# Replacements in an antibody Fv modelled against an antibiotic biosynthesis monooxygenase

The target is an antibiotic biosynthesis monooxygenase from Paracoccaceae, possibly a single domain of it: MIHEVAAIQIKPEAGILFERAFLRAVPLFERAKGCRFIRLERSVEDPLRYLIVIGWDMIEDHVSGFRSSEDYGRWRDLVGDLFAAPPLVDHTEVIVAYSLKDIG

The starting binder is an antibody Fv: VH: EVQLVESGGGLVQPGGSLRLSCAASGFTFSFYGTHWVRQAPGKGLEWVASILAALGEISYADSVKGRFTISADTSKNTAYLQMNSLRAEDTAVYYCARENFESGTKADSYNFDYWGQGTLVTVSS VL: DIQMTQSPSSLSASVGDRVTITCRASQSIDNNLAWYQQKPGKAPKLLIYSASKLQSGVPSRFSGSRSGTDFTLTISSLQPEDFATYYCQQESTFPLTFGQGTKVEIK

Structure prediction before any mutation:
Amino acid sequence: MIHEVAAIQIKPEAGILFERAFLRAVPLFERAKGCRFIRLERSVEDPLRYLIVIGWDMIEDHVSGFRSSEDYGRWRDLVGDLFAAPPLVDHTEVIVAYSLKDIG
Amino acid sequence: EVQLVESGGGLVQPGGSLRLSCAASGFTFSFYGTHWVRQAPGKGLEWVASILAALGEISYADSVKGRFTISADTSKNTAYLQMNSLRAEDTAVYYCARENFESGTKADSYNFDYWGQGTLVTVSS
Amino acid sequence: DIQMTQSPSSLSASVGDRVTITCRASQSIDNNLAWYQQKPGKAPKLLIYSASKLQSGVPSRFSGSRSGTDFTLTISSLQPEDFATYYCQQESTFPLTFGQGTKVEIK
């Protein structure tokens, strides 16, 4: 499994609209082949800056599968006009993961 | 299949309270706006309140602000409308409705693709 | 608040007739207008959204159009199942508001 990591800057005053549009887009990812999870994070320092993290079984599921689908078009229709700049998209793999539980 | 089922309607005296429920199934409840729309006997439709549980967004019609409270329990896929200080003019069939997320619907455009059957609230002495 | 003025309040028509119902918004709402059909004792059913987009499963005899703040629902050839009350609704701004309704009856 790999992670798609997309850094997104949103136009002024469009943050809430982007968050609503993201919720409408979740079904597009739920039905995408190889998609395991999707997460939206908002920067604390800049509430118009977001990070989307998506788990894919294989990089090809994202770059060849989803990106070539009609659902990618639907995604772009929902969010494309809200971007202040093109998203910066990268793919990562988990090398180390460690969770601190039981801190209570 | 998408379903919305209202319950909790009944006869209540003016000044009384009532809680309506909207039980949802067949979709991810917290991701869709849930709205209450009422219809007085023989009259048109009136929007009452909305909640989008995932983002904590709530709105009310002026006619019900301070008297009605919309809420949601995402673990039960259910929205609630707590109605206090009821008046005769609150008498209506209360529908719950789901925001439409069809392709081509803008995120700040509000229309309703699924509705429940409604529950009747009668406020009378 | 955005007021929606619907006309006529009722009309009588025969099967096969072309029927038009109009709705005027008190201010600009762009294409943010929906049309609903409601039969007695039933919940409203979405027909048209975004002024002109046909909801899935709705027959193609239904169509919607816009000219400025004036919106029109057209039924090109009225069928027996189309006798109902029709409502417009502005989709743009809270509080969401509906037109008063148009009752379509058998002549």

The site is a helical surface of the target. It combines the hydrophobic residues I16, L17, A21, L23, V26, P27, L28 and L78 with the acidic E19 and the arginines R20, R24, R31 and R74. The Fv approaches it with its three heavy-chain CDR loops.

All structures and binding effects described here are computed, not measured. Each step is compared with the template, meaning the best design up to that point. Numbering runs sequentially along each chain and follows no antibody scheme.

## Step 1: heavy-chain L55→P/Y110→D

This pair is expected to reduce affinity sharply. In the template, heavy-chain L55 in CDR-H2 rests on target E19, R20 and L23, while heavy-chain Y110 in CDR-H3 lies against target R20. The variant has no reliable docking arrangement. Proline may distort its loop, and aspartate lacks a ring to lay against arginine, but the two effects cannot be separated.

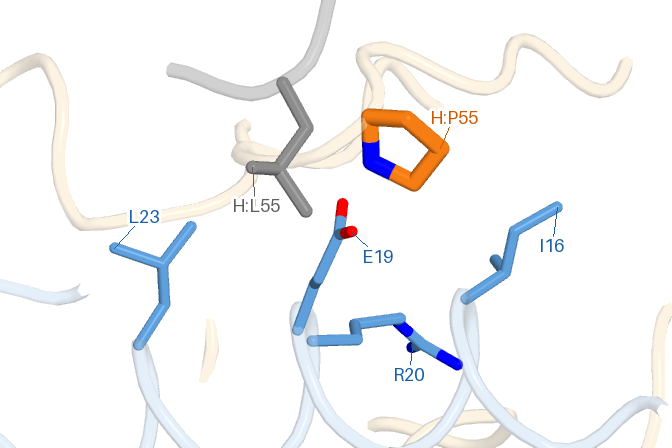
Heavy-chain L55→P beside target I16, E19, R20 and L23, with the old side chain gray, the new one orange and target residues blue. These views use one predicted model apiece and draw its polar contacts as dashes; a bond that most other predictions lack is treated as absent in the text.

## Step 2: heavy-chain L55→R

With arginine alone at this position, the modelled interaction gets weaker. Leucine covers target L23 and sits against target E19 and R20, whereas the variant cannot be placed with confidence. Arginine could in principle pair with that glutamate, but it also brings positive charge close to target R20. A nonpolar side chain probably suits this spot better.

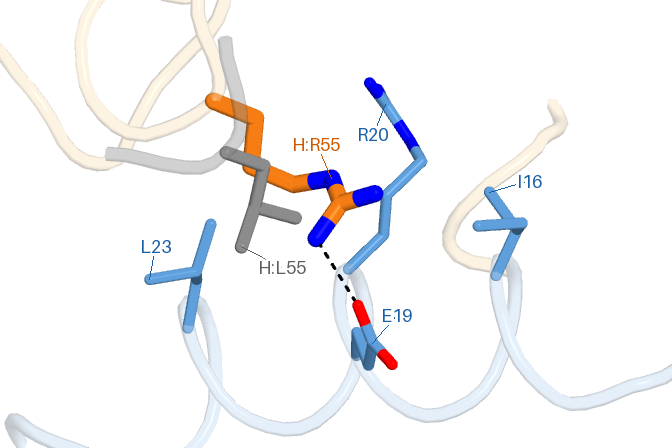
Heavy-chain L55→R with target I16, E19, R20 and L23.

## Step 3: heavy-chain D108→E

This replacement is predicted to be very harmful. Heavy-chain D108 in CDR-H3 sits against target L17, and with glutamate the binding mode becomes uncertain. The charge is unchanged, so the extra methylene may disturb a tight fit or the shape of the loop. The contacts alone do not explain so large an effect.

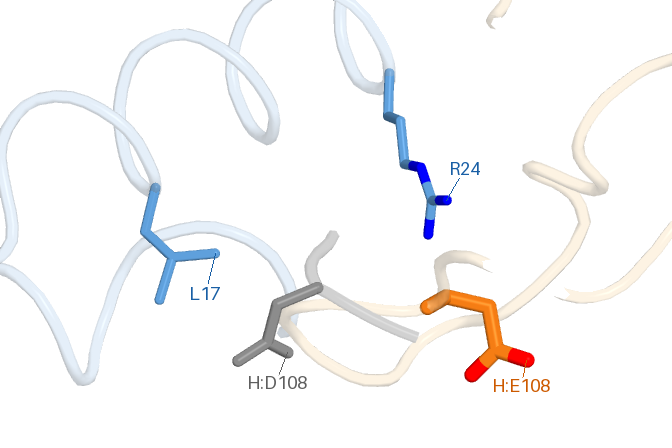
Heavy-chain D108→E, laid onto the template's pose, with target L17 and R24.

## Step 4: heavy-chain E99→L/S109→G

Together these replacements are predicted to impair binding severely. Heavy-chain E99 in CDR-H3 forms salt bridges with both target R20 and R24, while heavy-chain S109 only grazes target R24. No dependable complex emerges for the variant. Losing the counter-charge to two arginines is the likeliest cause, although glycine could also loosen the loop.

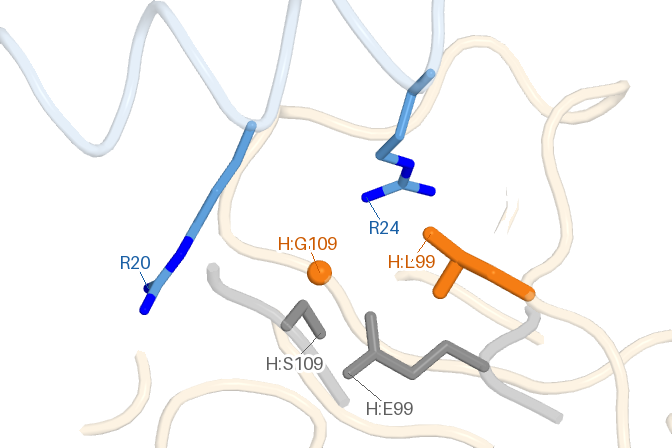
Heavy-chain E99→L/S109→G with target R20 and R24.

## Step 5: heavy-chain L52→N

Asparagine here is expected to reduce affinity. Heavy-chain L52 in CDR-H2 nestles against target R20 and L23, and the variant's position on the target is unresolved. Asparagine has a similar branched shape but a polar amide, which suggests that the hydrophobic character of leucine matters.

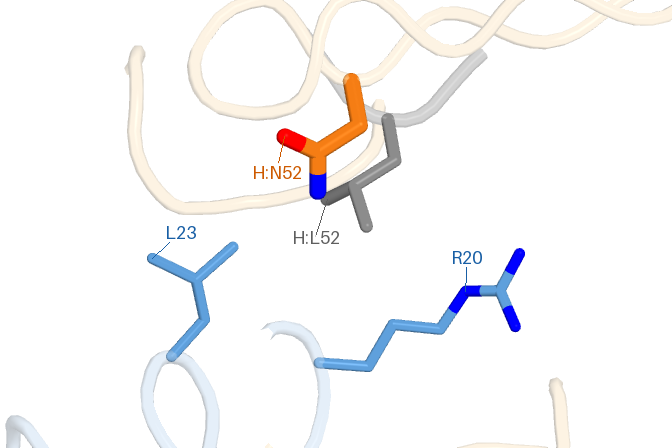
Heavy-chain L52→N with target R20 and L23.

## Step 6: heavy-chain K106→L

The modelled interaction gets much weaker. Heavy-chain K106 in CDR-H3 hydrogen-bonds to target R24 through its backbone, and the leucine variant finds no convincing placement. Leucine has the same backbone atoms, so that bond is no direct explanation. The lysine side chain may instead help to maintain the loop's conformation.

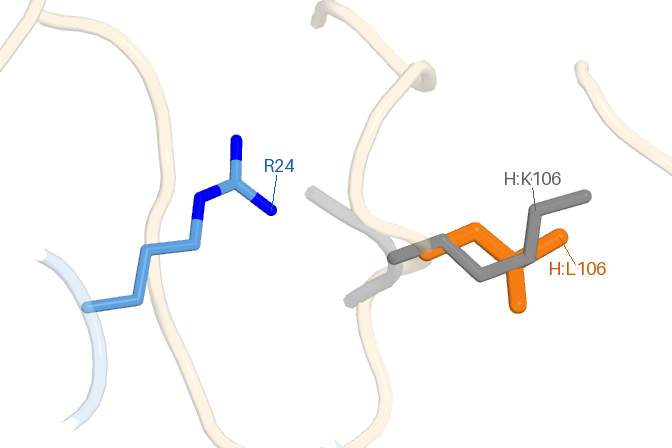
Heavy-chain K106→L, superimposed on the template's pose, with target R24.

## Step 7: heavy-chain L52→R

This replacement is predicted to be strongly harmful, more so than asparagine in the same place. Where leucine contacts target R20 and L23, arginine leaves the docking uncertain. Both replacements give up a hydrophobic partner for target L23, and arginine plausibly adds crowding and repulsion from target R20.

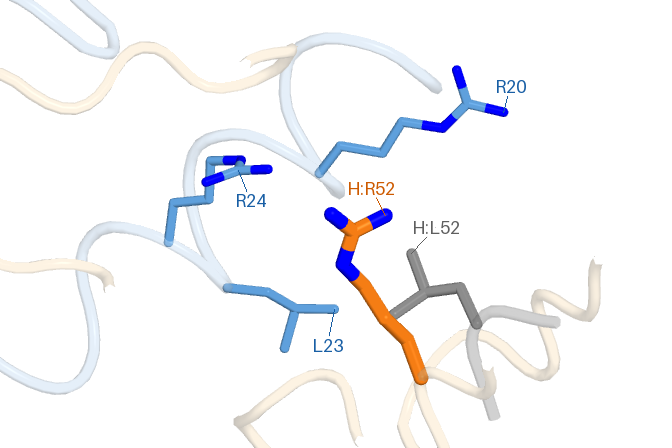
Heavy-chain L52→R with target R20, L23 and R24.

## Step 8: heavy-chain F31→A

Alanine is predicted to impair binding. The ring of heavy-chain F31 in CDR-H1 covers target L23 and V26. The remaining methyl group only just reaches the leucine and loses the valine. The likely cost is less buried hydrophobic surface on this part of the helix.

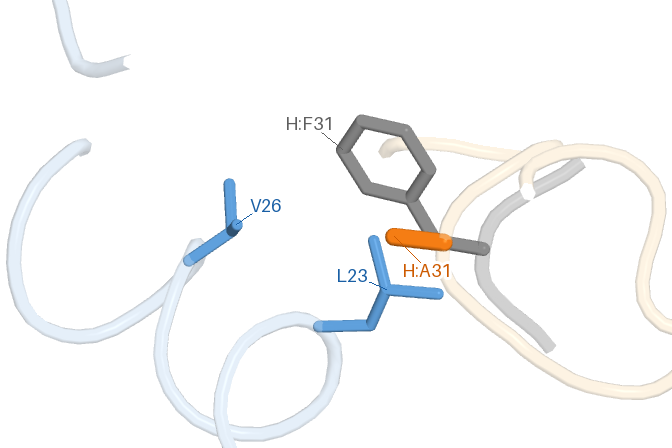
Heavy-chain F31→A with target L23 and V26.

## Step 9: heavy-chain A107→Q

Glutamine is expected to reduce affinity by a wide margin. Heavy-chain A107 in CDR-H3 tucks against target R20, A21 and R24, and its backbone hydrogen-bonds to that R20. The variant yields no trustworthy binding geometry. With the loop so close to the helix, there is probably no room for a long side chain.

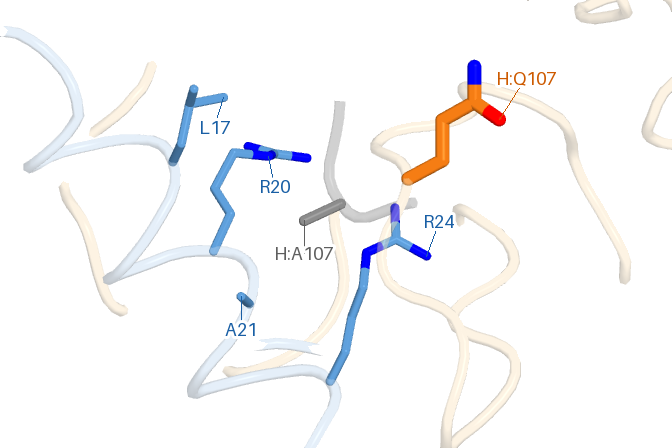
Heavy-chain A107→Q with target L17, R20, A21 and R24.

## Step 10: heavy-chain T105→A

This replacement is predicted to be harmless, with no clear gain either. Heavy-chain T105 in CDR-H3 makes a backbone hydrogen bond to target R24, while alanine retains only a glancing contact. Neither the threonine side chain nor that bond seems essential here. The template keeps threonine.

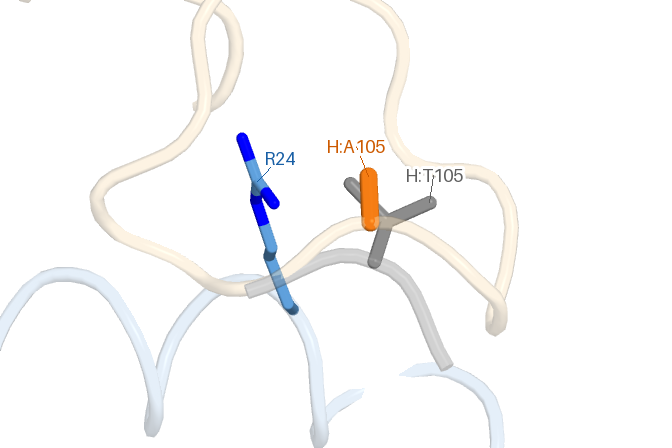
Heavy-chain T105→A with target R24.

## Step 11: heavy-chain K106→R

Predicted binding stays about the same. The backbone hydrogen bond from heavy-chain K106 to target R24 gives way to light contacts with target L17 and R24. Since arginine is tolerated and leucine is not, a long, positively charged side chain may matter more than that bond. Lysine stays, and the template is still the starting design.

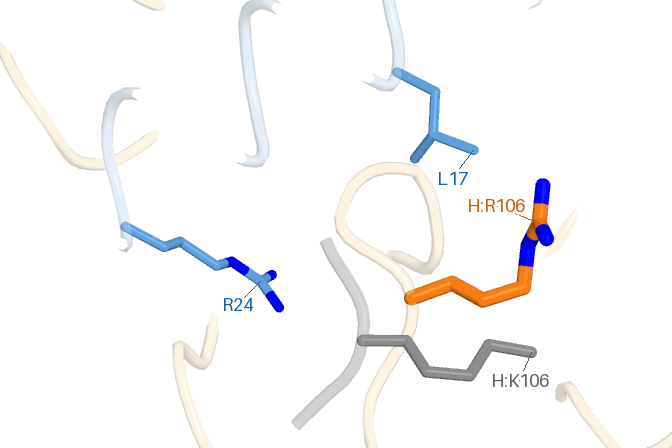
Heavy-chain K106→R with target L17 and R24.

## Step 12: heavy-chain F101→H

Histidine is expected to enhance affinity greatly. Like phenylalanine, it lies against target R24 from CDR-H3. Elsewhere, heavy-chain N100 and T105 lose their backbone hydrogen bonds to that arginine, so the contacts do not account for the gain. A smaller, more polar ring may simply sit better beside the charged side chain. Heavy-chain H101 becomes part of the template.

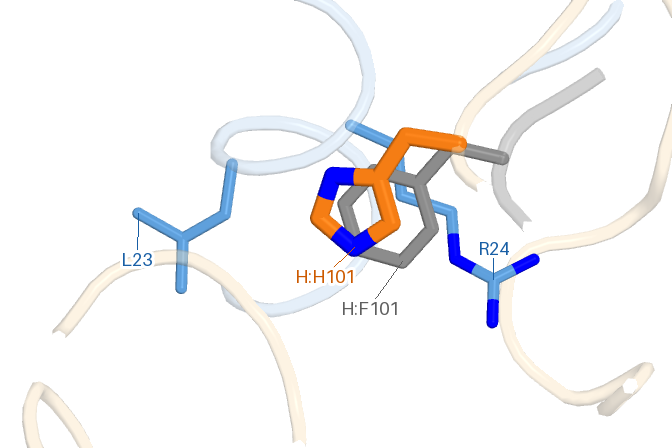
Heavy-chain F101→H with target L23 and R24.

## Step 13: heavy-chain Y32→V

Against the updated template, the modelled interaction gets weaker. Heavy-chain Y32 in CDR-H1 brushes target P27, and valine makes no persistent target contact. Meanwhile, heavy-chain N100 regains its backbone hydrogen bond to target R24, and heavy-chain H101 both leans on target L23 and hydrogen-bonds to its backbone. These additions do not rescue the variant. Tyrosine may support the neighbouring loops in a way its slight target contact does not reveal.

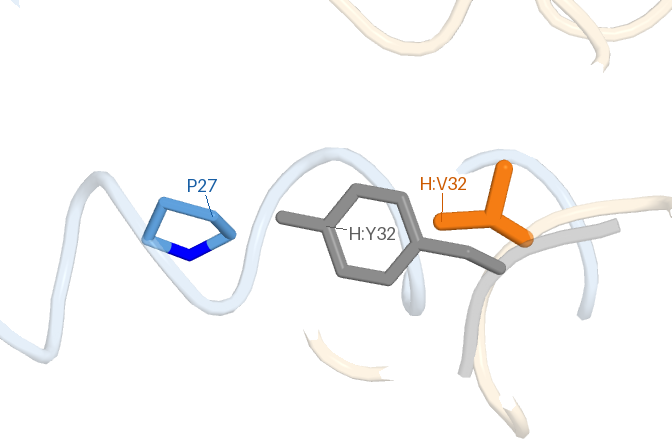
Heavy-chain Y32→V with target P27.

## Step 14: heavy-chain E57→L/G104→D

This pair is predicted to improve binding. Heavy-chain E57 in CDR-H2 forms a salt bridge with target R20, which leucine trades for nonpolar contact with target I16 and R20. In CDR-H3, heavy-chain G104 has no lasting target contact, whereas aspartate just reaches target R74.

Leucine may extend the hydrophobic patch, and aspartate may benefit from the nearby positive charge. Neither is tested alone, so the credit belongs to the pair. Both join heavy-chain H101 in the template.

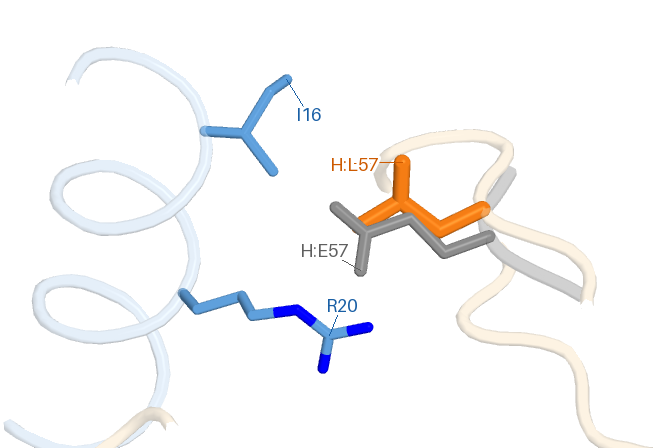
Heavy-chain E57→L with target I16 and R20.

## Step 15: heavy-chain L57→R/H101→N

These two replacements are predicted to impair binding heavily. Heavy-chain L57 contacts target I16 and R20, but arginine keeps only the isoleucine. Heavy-chain H101 now rests on target L23 and R24; asparagine loses the leucine, while still touching the arginine and adding a hydrogen bond to it. Heavy-chain N100 also recovers its backbone bond to target R24, and heavy-chain S103 loses contact with target R74.

Repulsion near target R20 and the loss of the ring could each contribute. As in step 13, extra hydrogen bonds come with weaker predicted binding. The template is unchanged.

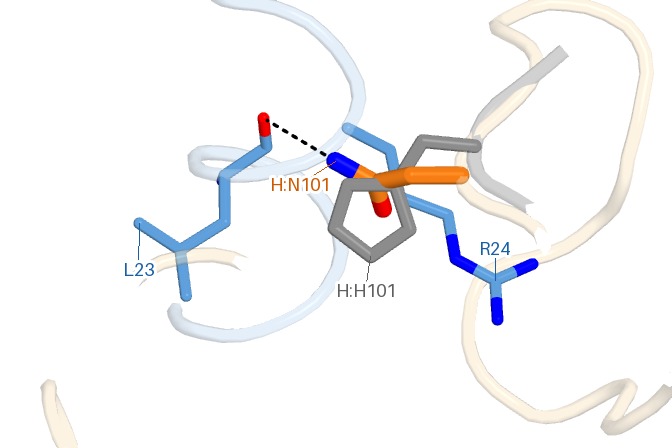
Heavy-chain H101→N with target L23 and R24.

## The resulting design

The best design is the step 14 template, carrying heavy-chain E57→L/F101→H/G104→D: VH: EVQLVESGGGLVQPGGSLRLSCAASGFTFSFYGTHWVRQAPGKGLEWVASILAALGLISYADSVKGRFTISADTSKNTAYLQMNSLRAEDTAVYYCARENHESDTKADSYNFDYWGQGTLVTVSS VL: DIQMTQSPSSLSASVGDRVTITCRASQSIDNNLAWYQQKPGKAPKLLIYSASKLQSGVPSRFSGSRSGTDFTLTISSLQPEDFATYYCQQESTFPLTFGQGTKVEIK

Its predicted binding is far stronger than that of the starting Fv, and its interface is modelled with confidence.

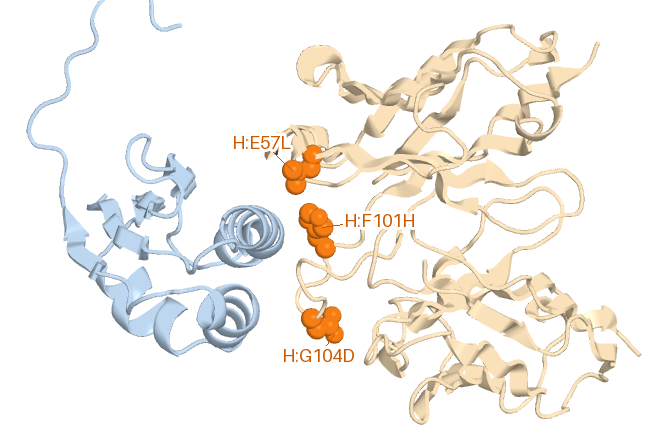
The final complex, with the target pale blue, the binder pale orange and side chains that differ from the start as orange spheres.

## What this target wants from a binder

The predictions favor an interface centred on target R20, L23 and R24. On the hydrophobic side, they favor a large nonpolar group at heavy-chain 31, covering target L23 and V26, and leucines at heavy-chain 52 and 55, against target R20 and L23. Leucine at heavy-chain 57 extends this surface to target I16, though it is supported only in combination with heavy-chain D104.

Around the arginines, the final model has heavy-chain E99 bridging target R20 and R24, heavy-chain Y110 against target R20, and hydrogen bonds to target R24 from heavy-chain T105, K106 and S109. Histidine at heavy-chain 101 is the only single replacement predicted to be helpful. The predictions also favor a small residue at heavy-chain 107, aspartate over glutamate at 108, lysine or arginine at 106 and tyrosine over valine at 32, while 105 tolerates alanine.

They argue against polar replacements for the CDR-H2 leucines, especially arginine near target R20, and against added bulk where CDR-H3 hugs the helix. Additional hydrogen bonds alone are a poor guide to predicted affinity at this site.